Substitutions in a nanobody against a HigA-family antidote protein

The chemical problem at this site is that hydrophobic and polar groups lie side by side. On a mostly helical surface, leucine, isoleucine and tyrosine side chains mix with glutamates, asparagines and an arginine, so a binder has to cover nonpolar patches without stranding their polar neighbours. The target is a HigA-family addiction module antidote protein from Nitrosomonadaceae, and the binder is a 124-residue nanobody.

Target sequence: MITKDNRRNLISHPGEILKGEFLEPLGISVYALANAIGVPRTRLNDIVLKRRGISADTALRLARFFDMTPNYWLNLQTHYDLVMAETEPENTLAKVLTLKDIKKEAVHA

Starting nanobody: QVQLVESGGGLVQAGDSLRLACAASGITGRILIMGWFRQAPGKEREYIARIAWASGTTYYADSVKGRYTISRDNAKNTAYLQMNSLKPEDTANYYCAALVVVPGGGNYTFSYYWGQGTQVTVSS

Folding the sequences together gives this model.
């Protein structure tokens, strides 16, 4: 079996990281986390179930709770979004002109 | 410098089993995921399996489901691939890969690393 991009098979949704690297090892339920950081349980459930990304507000609250910078969550989310967009099978990124392409066209026009 | 070193490859007969290991060294952050890929000559690299490092949750490609098992030893920074009921079509160079998060300067960098591969040859 051949995959289109190896990074797509190595990347995890931020909710999987929250669940697998933080909640499960520490024995913290989604319910307990939601109460501790002051957000609806549904927001965190949707994140853990990979239905919702981590917003800046959520990142700030998680960072305070876990005693880390919000950049962990924001960079994780941005990295996920970038990999998914870059590896999208039908993306048209190869058709995007570069600044160099525009300068070359302007000279001939 | 992060290095991934595969071992355990070799020449075996169809129906045999083989266990590959991937040892990570030079880690200055945390491993989030380790995985295995393979590449036969003239073909694209094929995903096989991955394991979420802290939880131990495993994922498998359909082509190897039921025959291969991924596991890890957190203390040794090592992932394993147990390959059973090997077939000639499993002949390939097997690579491990890792997603690593490295903190620094108040920020976090997420980077991918690849091993150099270990050859598995299954004769009929």
């Amino acid at each position: 079996m051949i995959t289109k991009d190896n990074r797509r098979n190595l990347i995890s949704h931020p909710g999987e990281i929250l669940k697998g690297e933080f909640l499960e090892p520490l024995g913290i339920s989604v319910y307990a986390l939601a109460n501790a950081i002051g957000v609806p349980r549904t927001r965190l459930n949707d994140i853990v179930l990979k239905r919702r990304g981590i917003s800046a507000d959520t990142a700030l609250r998680l960072a305070r709770f876990f005693d880390m910078t919000p950049n962990y969550w924001l960079n994780l989310q941005t990295h996920y979004d970038l990999v998914m967009a870059e590896t999208e099978p039908e993306n048209t990124l190869a058709k995007v002109l570069t600044l160099k392409d525009i300068k070359k066209e302007a000279v001939h026009a | 410098q992060v290095q991934l070193v595969e071992s355990g490859g070799g020449l075996v007969q169809a129906g045999d089993s083989l266990r590959l290991a991937c040892a990570a060294s030079g880690i200055t952050g945390r491993i989030l995921i380790m995985g295995w890929f393979r590449q036969a000559p003239g073909k694209e690299r094929e995903y096989i399996a991955r394991i979420a490092w802290a939880s131990g949750t495993t994922y498998y490609a359909d082509s190897v489901k039921g025959r291969y098992t991924i596991s890890r030893d957190n203390a040794k920074n090592t992932a394993y691939l147990q390959m059973n009921s090997l077939k000639p079509e499993d002949t390939a160079n097997y690579y491990c890969a890792a997603l690593v998060v490295v903190p620094g300067g108040g920020n976090y960098t997420f980077s991918y690393y690849w091993g150099q591969g270990t050859q598995v040859t299954v004769s009929s």

All structures and binding effects here are computed, and only experiments could confirm them. Numbering runs sequentially along each chain, without an antibody scheme. Each variant is built on and compared with the parent, meaning the best design so far.

1. Consider p.Tyr112Asp in CDR3. Relative to the parent, predicted affinity is raised. Tyrosine lies against the target's Arg7, Leu10 and His79 and hydrogen-bonds to His79, while aspartate keeps only Leu10. In the nanobody framework, Arg45 gains a backbone hydrogen bond to target Asn6, and Trp114 meets target Leu10 as Phe37 leaves it. A negative charge near Arg7 may help, but no salt bridge appears in this model. Asp112 is carried forward.

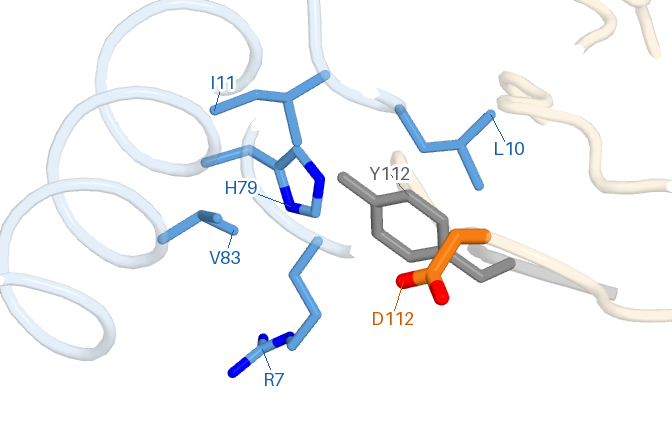
The p.Tyr112Asp site, with the old side chain gray, the new one orange, and target residues including Arg7, Leu10 and His79 blue. Throughout, dashed lines are the polar contacts of just the one model drawn; only those that persist from model to model count as bonds in the text.

2. Carrying p.Val101Ala in CDR3, the binder is predicted to attach less firmly. Valine rests against the target's Tyr72, whereas alanine makes no steady contact, and binder Tyr108 also loses target Asn71. Valine's branched side chain probably supplies the reach needed to cover the ring. The parent stays.

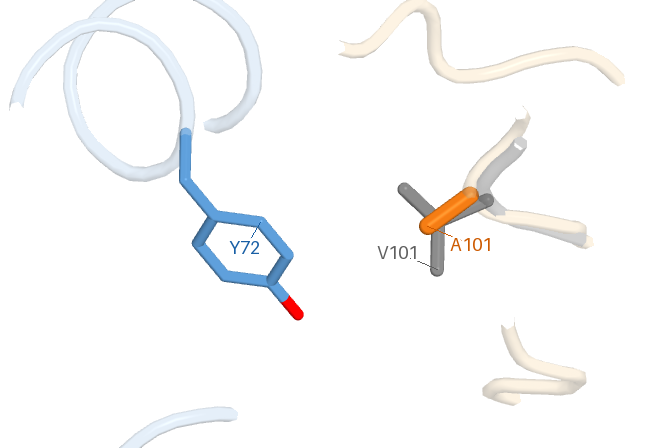
The p.Val101Ala substitution beside target Tyr72.

3. From what the model says, p.Leu32Lys in CDR1 likely diminishes binding sharply. Leucine contacts the target's Ile17 and Glu21. Lysine keeps Glu21 and hydrogen-bonds to target Tyr72, but gives up Ile17 and forms no salt bridge. Hydrophobic cover for Ile17 seems worth more than a positive charge near the glutamate, and Leu32 remains.

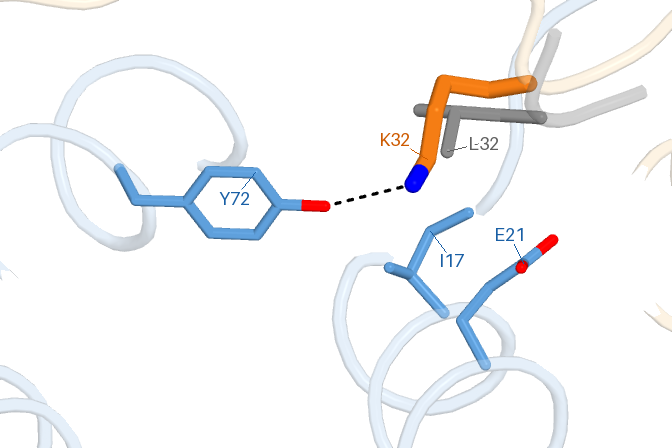
The p.Leu32Lys substitution with target Ile17, Glu21 and Tyr72.

4. The predicted outcome of p.Arg50Gly in CDR2 is a large loss. Arginine forms a salt bridge with the target's Glu16 and hydrogen-bonds to the backbone of its Asn9 and Ile11. Glycine can do neither, and the variant cannot be placed reliably on the target. That suggests an anchoring role for Arg50, which is kept.

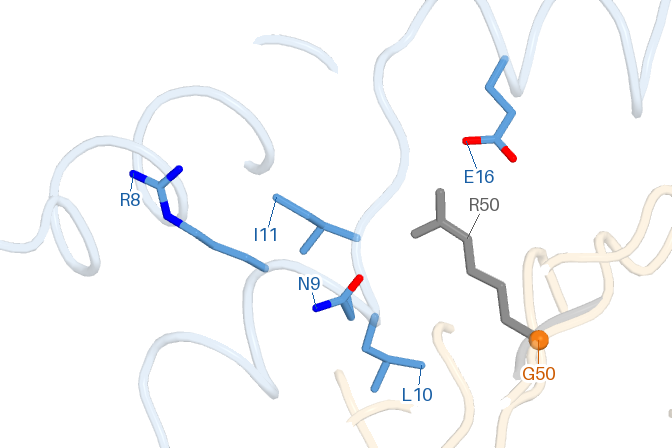
The p.Arg50Gly variant laid onto the parent's pose, near target Asn9, Ile11 and Glu16.

5. If the binder takes on p.Leu32Ser and p.Val101Tyr together, its predicted engagement is severely impaired. The parent uses these positions to contact the target's Ile17 and Glu21, and its Tyr72, respectively. The variant's pose is too uncertain to assign contacts. Serine may offer too little hydrophobic surface, or tyrosine too much bulk, but their effects cannot be separated. Both are dropped.

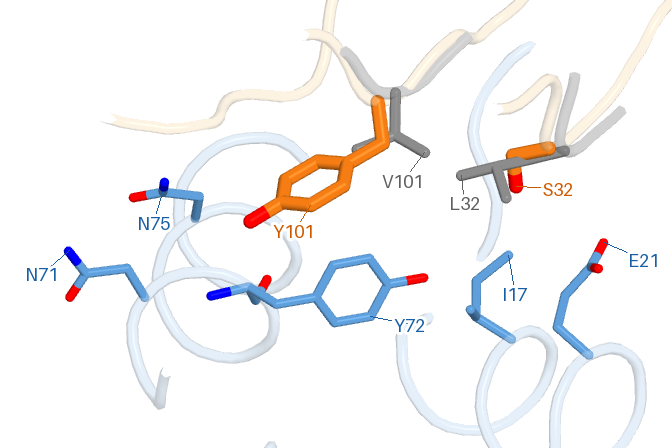
The p.Leu32Ser and p.Val101Tyr substitutions, with target Ile17, Glu21 and Tyr72.

6. Should the binder carry p.Ala98Arg in CDR3, its affinity is expected to fall steeply. Alanine only grazes the target's Leu10, and with arginine the model finds no dependable binding position. A long, charged side chain may be hard to accommodate here, even though the original contributes little contact. Ala98 stays.

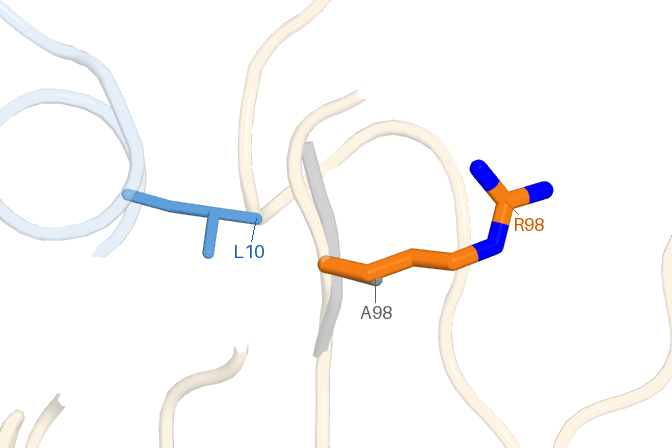
The p.Ala98Arg variant laid onto the parent's pose, beside target Leu10.

7. Consider p.Ala98His at the same position. Predicted affinity is lowered, though less than with arginine. Histidine makes no steady target contact, and binder Arg45 loses its backbone hydrogen bond to target Asn6. Gains elsewhere, including a hydrogen bond from binder Thr57 to target Glu24, do not compensate. Both results suggest that position 98 prefers a small residue, and the parent is unchanged.

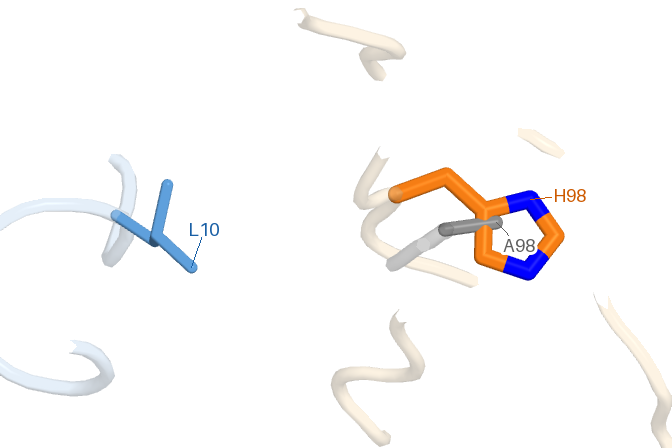
The p.Ala98His substitution beside target Leu10.

8. Carrying p.Ile31Phe in CDR1 and p.Tyr108Ser in CDR3, the binder is expected to attach far less firmly. Isoleucine just brushes the target's Glu21, and phenylalanine finds no lasting contact. Serine preserves the backbone hydrogen bond to target Asn75 but loses tyrosine's contacts with target Asn71 and Tyr72. The missing ring is a plausible cause, although this pair cannot establish it. Neither is kept.

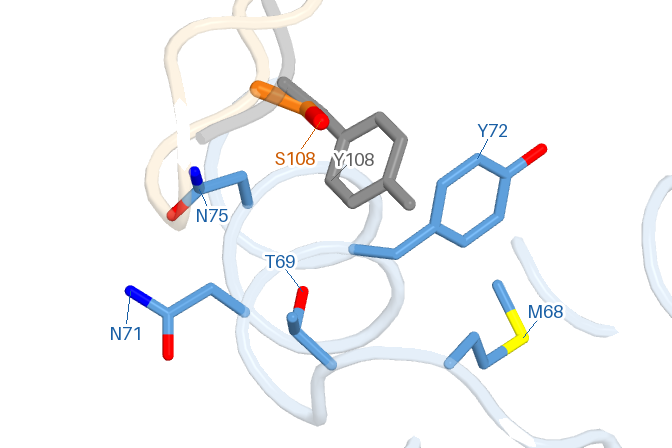
The p.Tyr108Ser site with target Asn71, Tyr72 and Asn75.

9. According to the model, p.Tyr108Met alone likely diminishes binding greatly. Methionine retains the target's Tyr72 and the backbone bond to its Asn75, but loses Asn71. Next door, binder Asn107 loses its hydrogen bonds to both target asparagines. A flexible hydrophobic chain seems a poor replacement for a rigid ring that may help position the loop. Tyr108 remains.

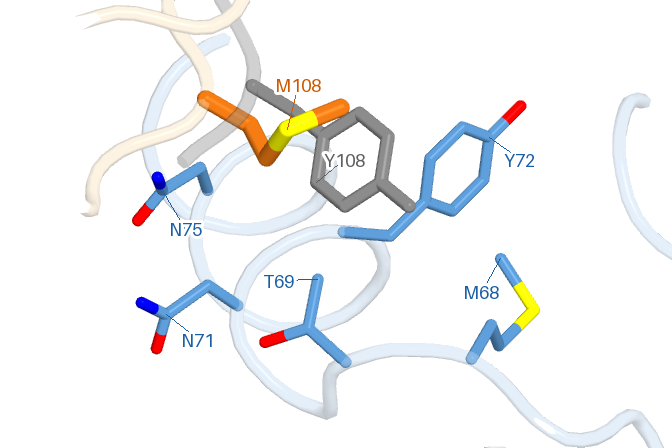
The p.Tyr108Met substitution with target Asn71, Tyr72 and Asn75.

10. The computed outcome of p.Met34Ser in CDR1 is an improvement. Methionine has no steady target contact, and serine only skims the target's Leu10. Elsewhere, binder Asp112 now forms a salt bridge with target Arg7, and binder Arg50 gains a hydrogen bond to the Leu10 backbone. The benefit is probably indirect, with the smaller residue letting nearby loops settle differently. Ser34 joins Asp112 in the parent.

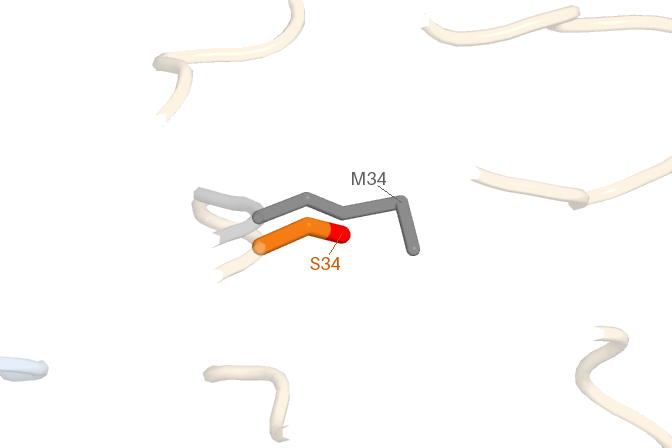
The p.Met34Ser substitution, with no target residue close enough to be drawn.

11. If the binder takes on p.Ala97Asn and p.Phe110Trp in CDR3, its modelled engagement is badly impaired. Asparagine has less contact with the target's Leu10 than alanine does. Tryptophan keeps phenylalanine's target partners, Tyr72, Asn75, Leu76 and His79, and adds Ile17 and a hydrogen bond to the Tyr72 backbone. However, binder Phe37, Tyr47 and Arg50 lose their links to target Asn6, Asn9 and the Ile11 backbone, respectively. A local gain may come at the expense of the wider fit, but neither substitution can be singled out. Both are discarded.

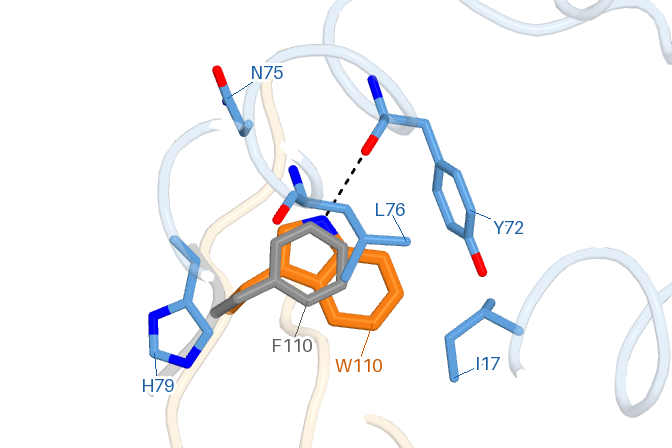
The p.Phe110Trp site with target Ile17, Tyr72, Asn75, Leu76 and His79.

12. Should the binder carry p.Asn107Ile in CDR3, its predicted affinity falls a long way. Asparagine hydrogen-bonds to the target's Asn71 and Asn75. Isoleucine's side chain can neither donate nor accept such bonds, and no trustworthy pose emerges. This patch appears to need a polar partner, so Asn107 stays.

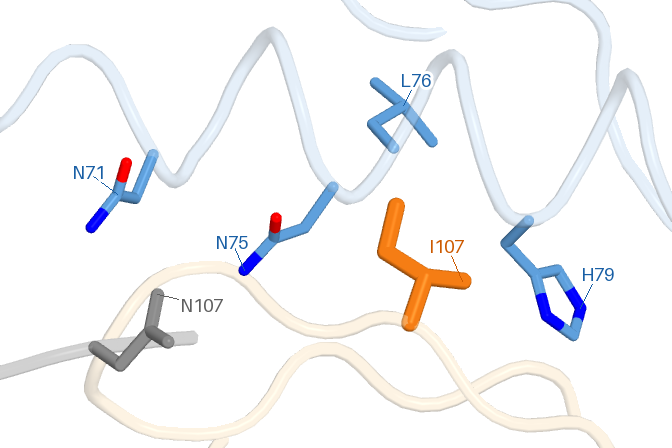
The p.Asn107Ile variant laid onto the parent's pose, near target Asn71 and Asn75.

13. Consider p.Tyr108Ser, now by itself. Relative to the parent, predicted affinity is greatly lowered. Like tyrosine, serine touches the target's Tyr72 and makes the backbone bond to its Asn75. Binder Asn107 loses its close fit against target Asn71, while binder Gly106 gains a backbone hydrogen bond to target Thr69. These modest shifts hardly explain so large a drop. Taken with the methionine result, it suggests that the ring's size and rigidity matter. Tyr108 is retained.

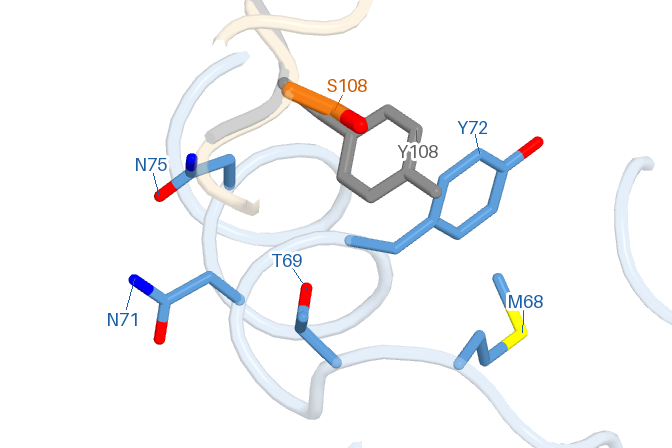
The p.Tyr108Ser substitution with target Thr69, Asn71, Tyr72 and Asn75.

14. Carrying p.Ala52Phe in CDR2 and p.Leu99Tyr in CDR3, the binder is predicted to attach more firmly. Alanine has no steady contact, whereas phenylalanine spreads across the target's Ser12, Glu16, Ile17, Gly20 and Glu21. Leucine's glancing contacts give way to a tyrosine seated against target Ile11, Leu76 and His79, with a hydrogen bond to His79. Binder Trp53 gains a backbone bond to target Glu21, while Arg50 loses its bonds to the target backbone. Both rings plausibly fill underused space, though their shares of the gain are unknown. Both are carried forward.

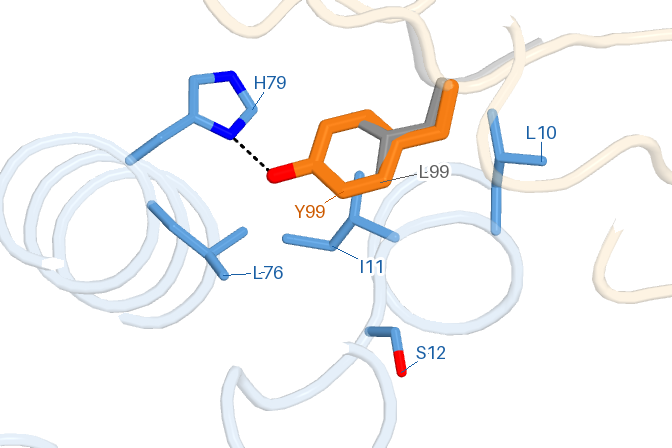
The p.Leu99Tyr site with target Ile11, Leu76 and His79.

15. From what the model says, p.Gly35Asn in CDR1 combined with the reversion p.Tyr99Leu likely diminishes binding. Asparagine makes fuller contact with the target's Leu10 than glycine does. Leucine touches target Ile17 but gives up Ile11, Leu76 and His79, whose hydrogen bond now comes from binder Asp112. Framework contacts with target Asn6 and Asn9 also disappear. This fits a useful role for Tyr99, but crowding by Asn35 could contribute too. The parent stays.

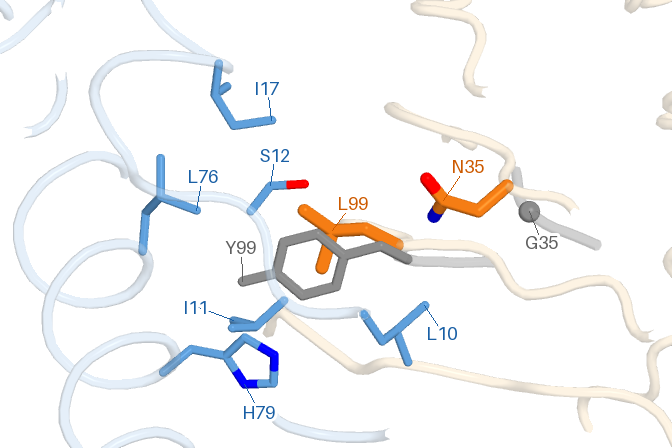
The p.Tyr99Leu and p.Gly35Asn substitutions, with target Leu10, Ile11, Ile17, Leu76 and His79.

16. The predicted outcome of p.Arg50Tyr is a large loss. The salt bridge to the target's Glu16 goes, and tyrosine merely grazes target Tyr72. The hydrogen bonds from binder Arg45 to target Asn6 and from binder Tyr99 to target His79 also vanish. Since both glycine and tyrosine fare poorly, arginine's charge and reach probably matter more than bulk. Arg50 is kept.

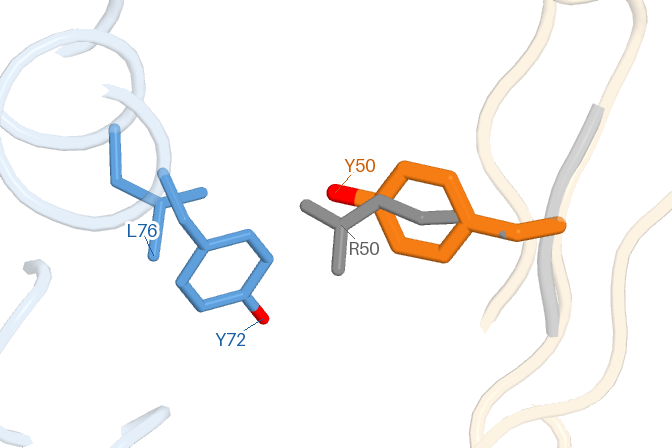
The p.Arg50Tyr site with target Tyr72 and Leu76, the parent laid onto the variant's pose.

The best design overall is variant 14, which carries p.Met34Ser, p.Ala52Phe, p.Leu99Tyr and p.Tyr112Asp. It is predicted to bind far better than the starting nanobody, and its interface is modelled with confidence.

Final nanobody: QVQLVESGGGLVQAGDSLRLACAASGITGRILISGWFRQAPGKEREYIARIFWASGTTYYADSVKGRYTISRDNAKNTAYLQMNSLKPEDTANYYCAAYVVVPGGGNYTFSDYWGQGTQVTVSS

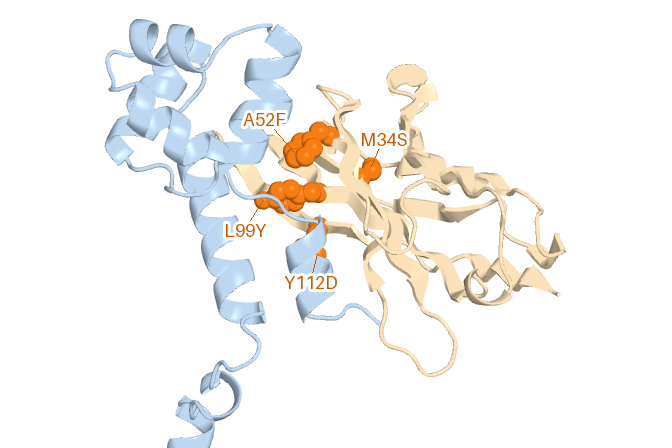
The whole final complex, with the target pale blue, the binder pale orange and side chains that differ from the start as orange spheres.

For this target, the predictions favor specific polar partners: binder Arg50 for target Glu16, binder Asp112 for target Arg7, and binder Asn107 for target Asn71 and Asn75. Alongside them, they favor hydrophobic cover, with binder Leu32 on target Ile17, and binder Val101 and the Tyr108 ring on target Tyr72. The binder's Phe52 and Tyr99, favored as a pair, extend that cover to the target's Ser12–Glu21 stretch and its Leu76–His79 patch, which binder Phe110 also contacts. Framework residues Phe37, Arg45, Tyr47 and Trp114 hold the target's N-terminal segment, though none is varied here.

Small side chains appear to suit binder positions 34 and 98. The predictions argue against lysine at 32, bulky polar residues at 98, shortening Val101, removing the ring at 108, and giving up the charge at 50 or the amide at 107.